The target is 8-oxo-dGTP diphosphatase from Planctomycetaceae.

Target sequence: MQIIGISLVEHENCYVVGIRPEGAVLAGFAEFPGGKQLLPESTSETAVRECREETGLQVEALRLLHQEQFTYEHGEVLLDFWQCKLVDGQSPDSLQAPWKWIPRNELDSYSFPPANAVVLEQIRISTPVD

Starting nanobody, numbered sequentially along the chain: EVQLVESGGGLVQAGESLRLSCAASGSTSGIKFMGWYRQPPGKQREGVAAITSQDIITYAESVKGRFAISKANAKNTVYLQMNSLRPEDTAVYYCKVIRGAGFYWGQGTQVTVSS

Folding the sequences together gives this model.
Amino acid sequence: MQIIGISLVEHENCYVVGIRPEGAVLAGFAEFPGGKQLLPESTSETAVRECREETGLQVEALRLLHQEQFTYEHGEVLLDFWQCKLVDGQSPDSLQAPWKWIPRNELDSYSFPPANAVVLEQIRISTPVD
Amino acid sequence: EVQLVESGGGLVQAGESLRLSCAASGSTSGIKFMGWYRQPPGKQREGVAAITSQDIITYAESVKGRFAISKANAKNTVYLQMNSLRPEDTAVYYCKVIRGAGFYWGQGTQVTVSS
């Protein structure tokens, strides 16, 4: 079983989002930062490490939002979605291209893989109406 | 197909409590999210509370501390305990379920809170 840590990095009602590149699985779909767990780290540590490696941002994992399980042709994948915030002193402007800060009320304009359905709904519920 | 039946709505005075229920039936294995939404008169539908299959709970800020979501071990039933009700909680309350890639909605139950 492969285990993935994913960071939902929120700052000022925006989330860090990227677009999957040409040639990738689900090219053109939106994604949150994340990657494979490297034991002995926890999945919260995975989410933090992958966020730093991919986006340049230093973040703190606050709580697990959702765990999604996936079966594909040669095994199972477990996705852990962590709510994260910038550590004190981390500038949001340090975000490295091609990652972008996307307002939470604009997330619906993006196509995310189905595995993200629950966390996107959690974001919608916590978002103020109007 | 998943079928959702809400119950427990009604007319109450401000400050009182109600408990809503949503029972899911049909093809219910694999439900990963059960949530409550509401549509106040003349407004867009908004999220209220949700619980995942891992018991992760999310609340809208407007209801935190007053509402409590739970689910039964008999499974596929979600509850919304609504305490300290206010006139602004008046709405049609809907249940939503996510199963696989599918989204399912109930027909809604009316909650009216008079002052």

All structures and outcomes here are computed predictions, and none has been measured in the laboratory.

Phe33Ser/Ile57Val/Lys96Leu/Ile98Lys is predicted to bind far worse than its parent, the starting nanobody, and has no reliable pose. In the parent, Phe33 in CDR1 covers Val118, Glu121 and Ile125 on a target helix, while in CDR3 Lys96 forms a salt bridge with that glutamate and Ile98 touches the valine. Removing the ring and the bridge while putting a charge beside a hydrophobic side chain probably undermines this whole patch.

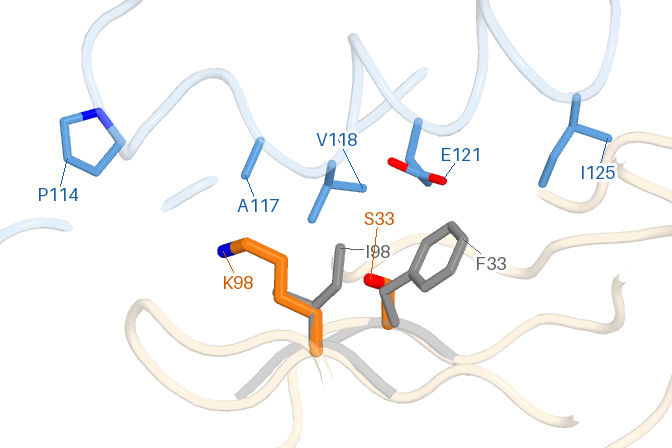
Ile98Lys and Phe33Ser, laid onto the parent's pose near target Val118, Glu121 and Ile125, with old side chains gray, new ones orange and target residues blue. Dashes in these pictures mark polar contacts in a single prediction; only those that persist from model to model count as bonds in the text.

With Thr58Tyr/Ile98Val, predicted binding is much weaker, and the model cannot place the nanobody with confidence. Thr58 in CDR2 normally sits against target Gln122 and Ile125, where a tyrosine may be too bulky. Valine also shortens the side chain facing target Val118.

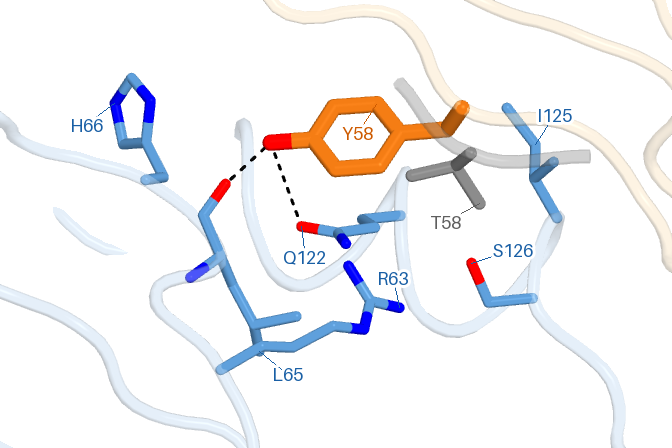
Thr58Tyr beside target Gln122, Ile125 and Ser126.

Lys32Tyr/Thr52Leu/Gln54Asn/Thr58Ser is predicted to bind much worse, with no dependable pose. The parent's Lys32 pairs with Glu68 on a target strand, and its Gln54 hydrogen-bonds to target His66 and the backbone of Gln67. Tyrosine cannot form the salt bridge and asparagine has less reach, but their effects cannot be separated from those of the other mutations.

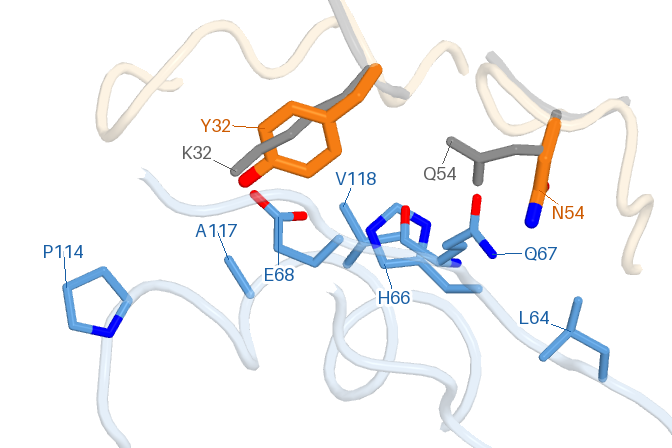
Lys32Tyr and Gln54Asn, laid onto the parent's pose near target His66, Gln67 and Glu68.

Predicted binding falls sharply for Thr52Ile/Tyr59Phe, both in CDR2. Thr52 only grazes target Val118 and Gln122, whereas isoleucine packs against target His66, and the hydrogen bond from the binder's Gln54 to that histidine disappears. Position 59 stays peripheral. The larger residue at 52 may disturb the loop's fit, so an added contact need not be a gain.

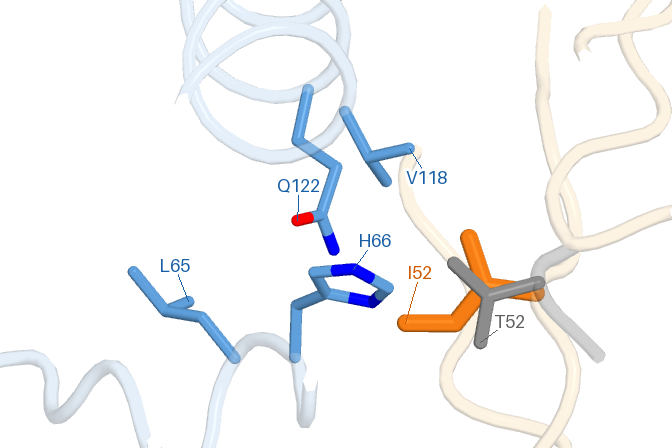
Thr52Ile among target Leu65, His66, Val118 and Gln122.

For Phe33Ser/Ile57Leu/Thr58Lys/Lys96Ser, predicted binding is far weaker and the pose is uncertain. Two serines replace the ring on the target helix and the lysine paired with target Glu121. A long, charged side chain also replaces the compact threonine against target Ile125. These seem likelier causes than the change to Ile57, which hardly reaches target Arg63.

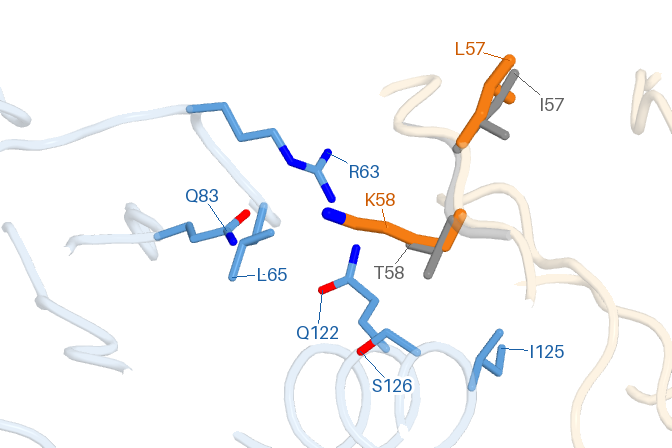
Thr58Lys and Ile57Leu, laid onto the parent's pose near target Arg63, Gln122 and Ile125.

Ser53Asp/Gln54Leu is predicted to bind better and becomes the parent. Leu54 gives up the glutamine's hydrogen bonds and instead packs against target His66 and Gln67. Asp53 brushes the histidine, where serine made no steady contact. Exposed hydrogen bonds compete with water, so covering this strand with a nonpolar side chain may be worth more, though the aspartate could also contribute.

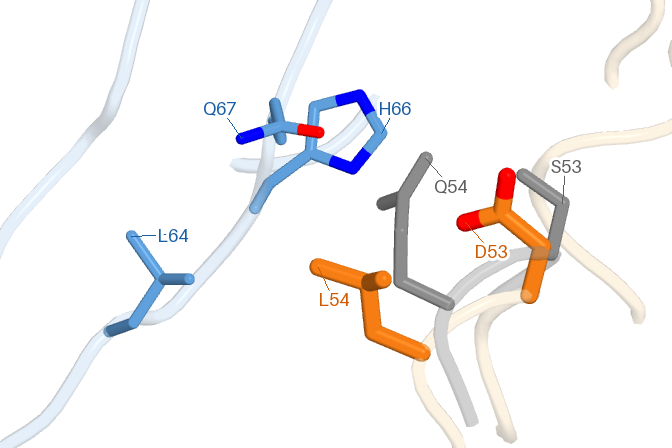
Gln54Leu and Ser53Asp beside target Leu64, His66 and Gln67.

Thr52Trp/Leu54Ile/Tyr59Pro/Ile98Leu makes predicted binding much weaker than in this new parent and leaves no convincing pose. Tryptophan adds considerable bulk near target Val118 and Gln122, and proline constrains the backbone. The swaps at 54 and 98 retain hydrophobicity but alter branching against the target's strand and helix, respectively. Any of these could spoil the fit.

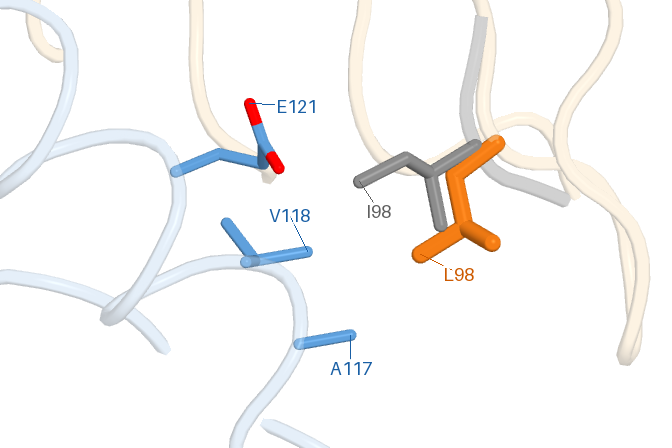
Ile98Leu, laid onto the parent's pose beside target Ala117, Val118 and Glu121.

The design Phe33Val/Leu54Glu/Ile56Val/Tyr59His is predicted to bind far worse and cannot be positioned reliably. Valine is probably too small to span target Val118, Glu121 and Ile125 as Phe33 does, and glutamate puts a charge where Leu54 covers target His66 and Gln67. Ile56, which rests on target Leu65, loses just a methyl group.

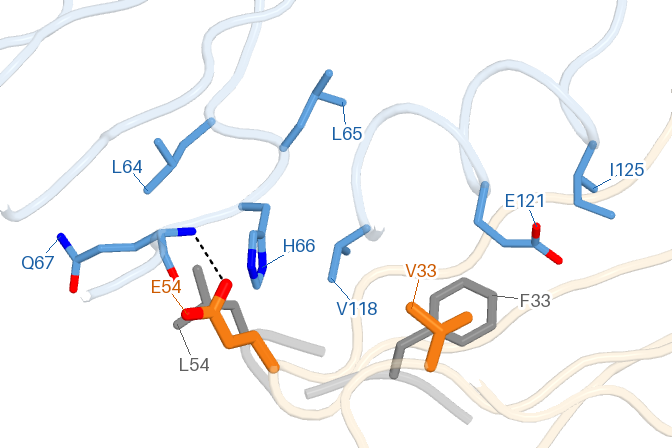
Leu54Glu and Phe33Val, with target His66, Gln67, Val118, Glu121 and Ile125.

Predicted binding is also much weaker with Phe33Trp/Leu54Glu/Ile56Thr/Thr58Tyr, which yields no trustworthy pose. Both binder residues resting on the target strand, 54 and 56, become polar, while both facing target Ile125, 33 and 58, grow. Poorer hydrophobic packing on one side and crowding on the other would be a plausible explanation.

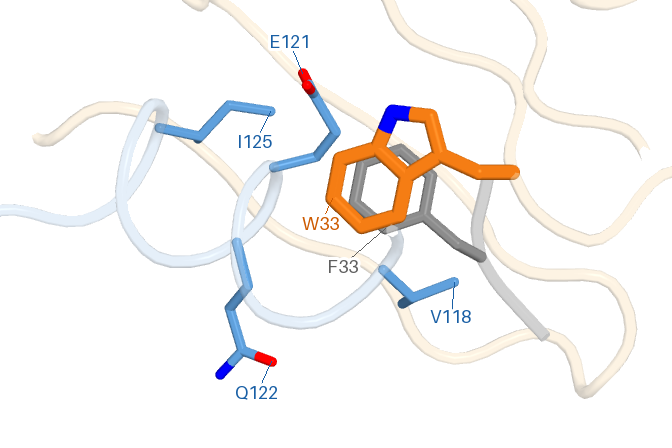
Phe33Trp against target Val118, Glu121, Gln122 and Ile125.

Ile56Ala/Tyr59Arg weakens predicted binding greatly. Ile56 packs against target Leu65, but alanine barely reaches that leucine or target Gln122. Arg59 stays as marginal to target Ile125 and Ser126 as the tyrosine was. The lost hydrophobic contact is the visible explanation, although Tyr59 may matter to the nanobody's own structure.

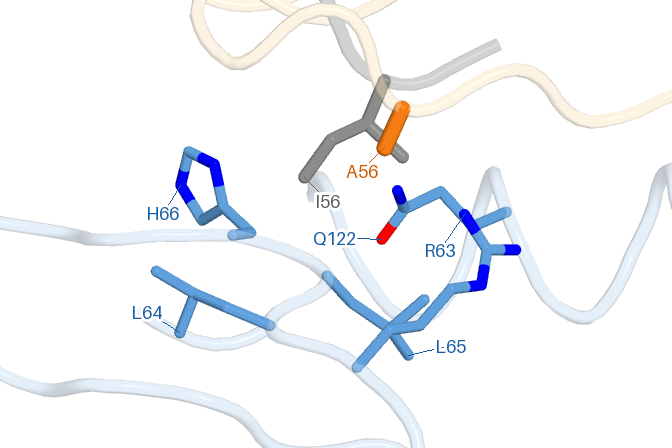
Ile56Ala near target Leu65 and Gln122.

Thr52Met/Asp53His/Thr58Asn/Lys96His is predicted to bind much worse, and its placement is unresolved. Histidine is shorter than lysine and mostly neutral, making it a poor replacement in the salt bridge to target Glu121. Asn58 also lacks the threonine's methyl group for packing near target Ile125. Positions 52 and 53 make only glancing contacts in the parent.

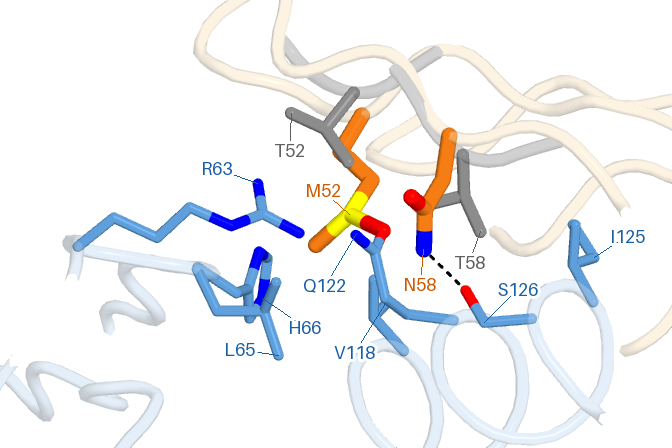
Thr58Asn and Thr52Met near target His66, Val118, Gln122 and Ile125.

With Ile56Val/Gly100Asn/Ala101Met/Gly102Gln, predicted binding is stronger, and this design takes over as parent. Ala101 in CDR3 had no steady contact, but methionine reaches target Glu68 and Phe70 on the strand and Pro114 and Ala115 on the helix. A flexible, nonpolar chain suits this largely hydrophobic patch and is the likeliest source of the gain, though it is not tested alone.

Asn100 and Gln102 form no lasting target contacts. Val56 keeps the packing on target Leu65, while Leu54 leaves target Gln67 and now lies against Leu64 and His66.

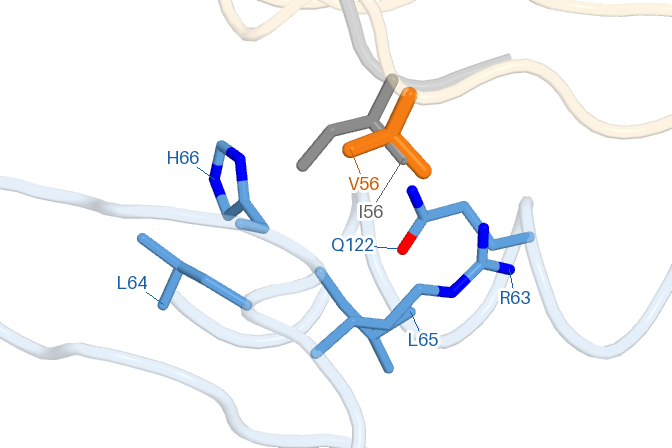
Ile56Val beside target Leu65 and its strand neighbors.

Phe33Thr/Leu54Phe/Val56Ile/Met101Leu is predicted to bind far worse, without a credible pose. Threonine removes the ring from the target helix, phenylalanine adds bulk at target His66, and leucine may not reach across target Phe70 and Pro114 as methionine does. Isoleucine at 56 served in earlier parents, so it is a less likely cause.

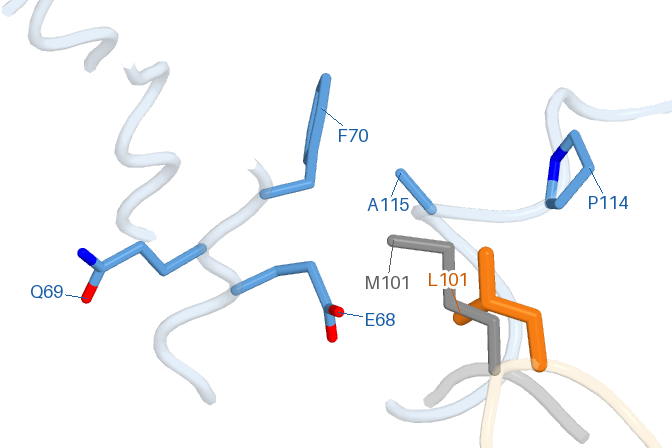
Met101Leu near target Glu68, Phe70, Pro114 and Ala115.

Predicted binding drops steeply with Ala50Gly/Leu54Asn/Val56Ala/Ile98Leu. Asn54 and Ala56 only skim the target strand, and Leu98 scarcely touches target Ala117 and Val118, where isoleucine packed well. Nearby, the binder's Met101 and Phe103 lose target Ala115 and Ala117, respectively. Lys32 of the binder gains a salt bridge to target Glu68, which apparently cannot offset the widespread loosening.

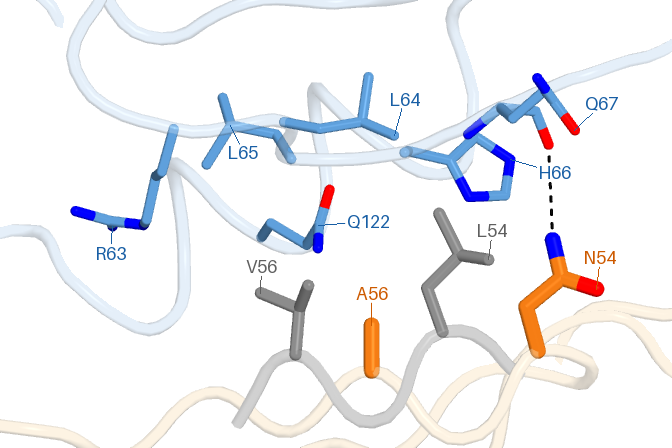
Leu54Asn and Val56Ala along target Leu65, His66 and Gln67.

Phe33Trp/Leu54Val/Val56Arg/Ile98Val gives much weaker predicted binding. Trp33 keeps the phenylalanine's partners, but Val54 loses steady contact with the target, and Val98 retains only target Val118. Arg56 trades packing on target Leu65 for a hydrogen bond to the backbone of Leu64, bringing its positive charge close to target Arg63. Repulsion and lost strand packing probably outweigh that bond.

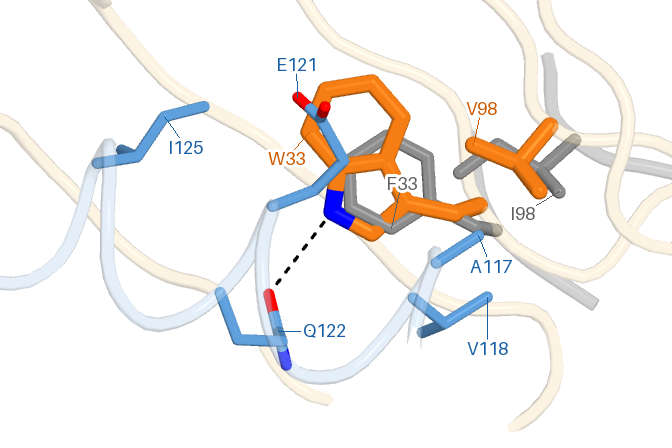
Phe33Trp and Ile98Val against target Ala117, Val118, Glu121 and Ile125.

The design Phe33Ile/Thr52Asn/Ile98Tyr/Phe103Trp is predicted to bind worse. Ile33 holds target Val118 but loses Glu121 and Ile125. Tyr98 no longer packs on target Glu121, and Trp103 gives up target Ala117. Asn52 adds a hydrogen bond to the backbone of target Leu65, and the binder's Tyr37 and Lys96 close in on the glutamate, but these gains seem too small to compensate.

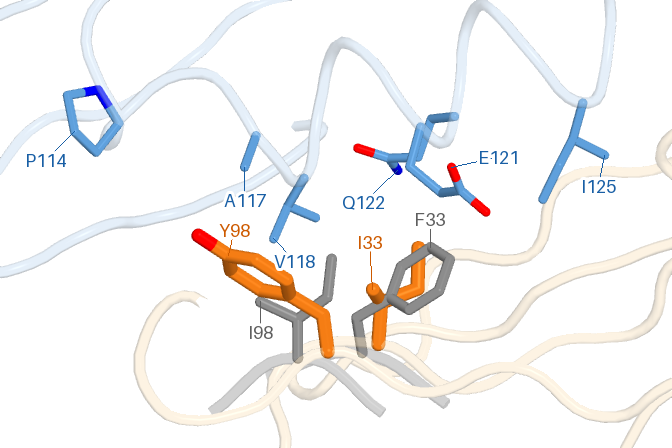
Phe33Ile and Ile98Tyr along target Ala117, Val118, Glu121 and Ile125.

Val56Ile/Thr58Ile/Ile98Val/Phe103Tyr leaves predicted binding about the same, so the parent stays. Ile58 preserves the threonine's contacts with target Gln122, Ile125 and Ser126, suggesting that a compact, branched shape matters more than the hydroxyl. Ile56 shifts from target Leu65 to Arg63, and Val98 loses target Ala117 and Glu121. Tyr103 keeps its packing and adds a hydrogen bond to target Arg124, so gains and losses may cancel.

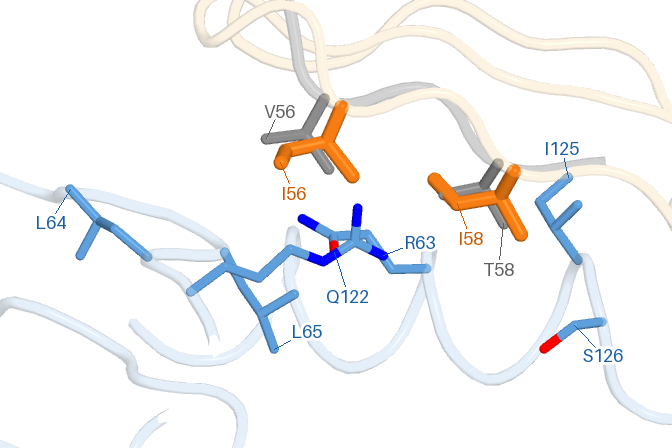
Thr58Ile and Val56Ile near target Arg63, Leu65, Gln122, Ile125 and Ser126.

The best design overall carries Ser53Asp/Gln54Leu/Ile56Val/Gly100Asn/Ala101Met/Gly102Gln. It is predicted to bind far better than the starting nanobody, and its interface is modelled with confidence.

Final sequence: EVQLVESGGGLVQAGESLRLSCAASGSTSGIKFMGWYRQPPGKQREGVAAITDLDVITYAESVKGRFAISKANAKNTVYLQMNSLRPEDTAVYYCKVIRNMQFYWGQGTQVTVSS

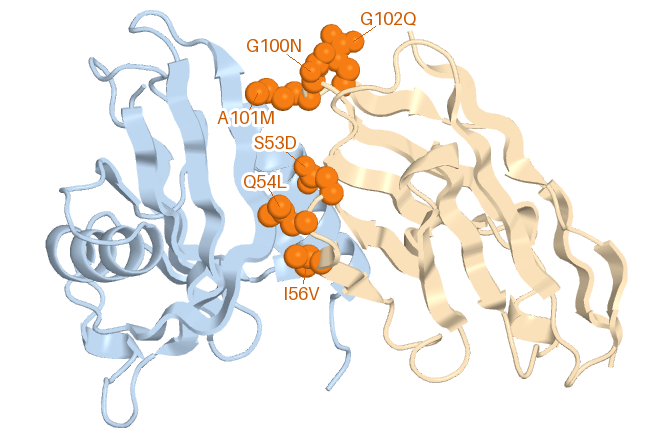
The whole final complex, with the target pale blue, the binder pale orange and side chains that differ from the start as orange spheres.

For this target, the predictions favor a binder that covers the helix and the adjacent strand with well-fitted, mostly nonpolar side chains. On the helix, they favor Phe33 across target Val118, Glu121 and Ile125, with Lys96 and framework Tyr37 supplying a salt bridge and a hydrogen bond to the glutamate. Position 98 suits isoleucine or perhaps valine, 58 threonine or isoleucine, and 103 phenylalanine or tyrosine. Along the strand, they favor Leu54 against target Leu64 and His66, and valine or isoleucine at 56 near target Leu65. Met101 extends the interface to target Phe70 and Pro114.

Designs fare worse when they replace Phe33 or Lys96, enlarge Thr52, alter Tyr59, put tyrosine at 58, shrink 56 to alanine or place a charge at 54 or 56. Because every design combines mutations, these preferences are inferences, but together they favor preserving close packing over trading it for an extra polar bond.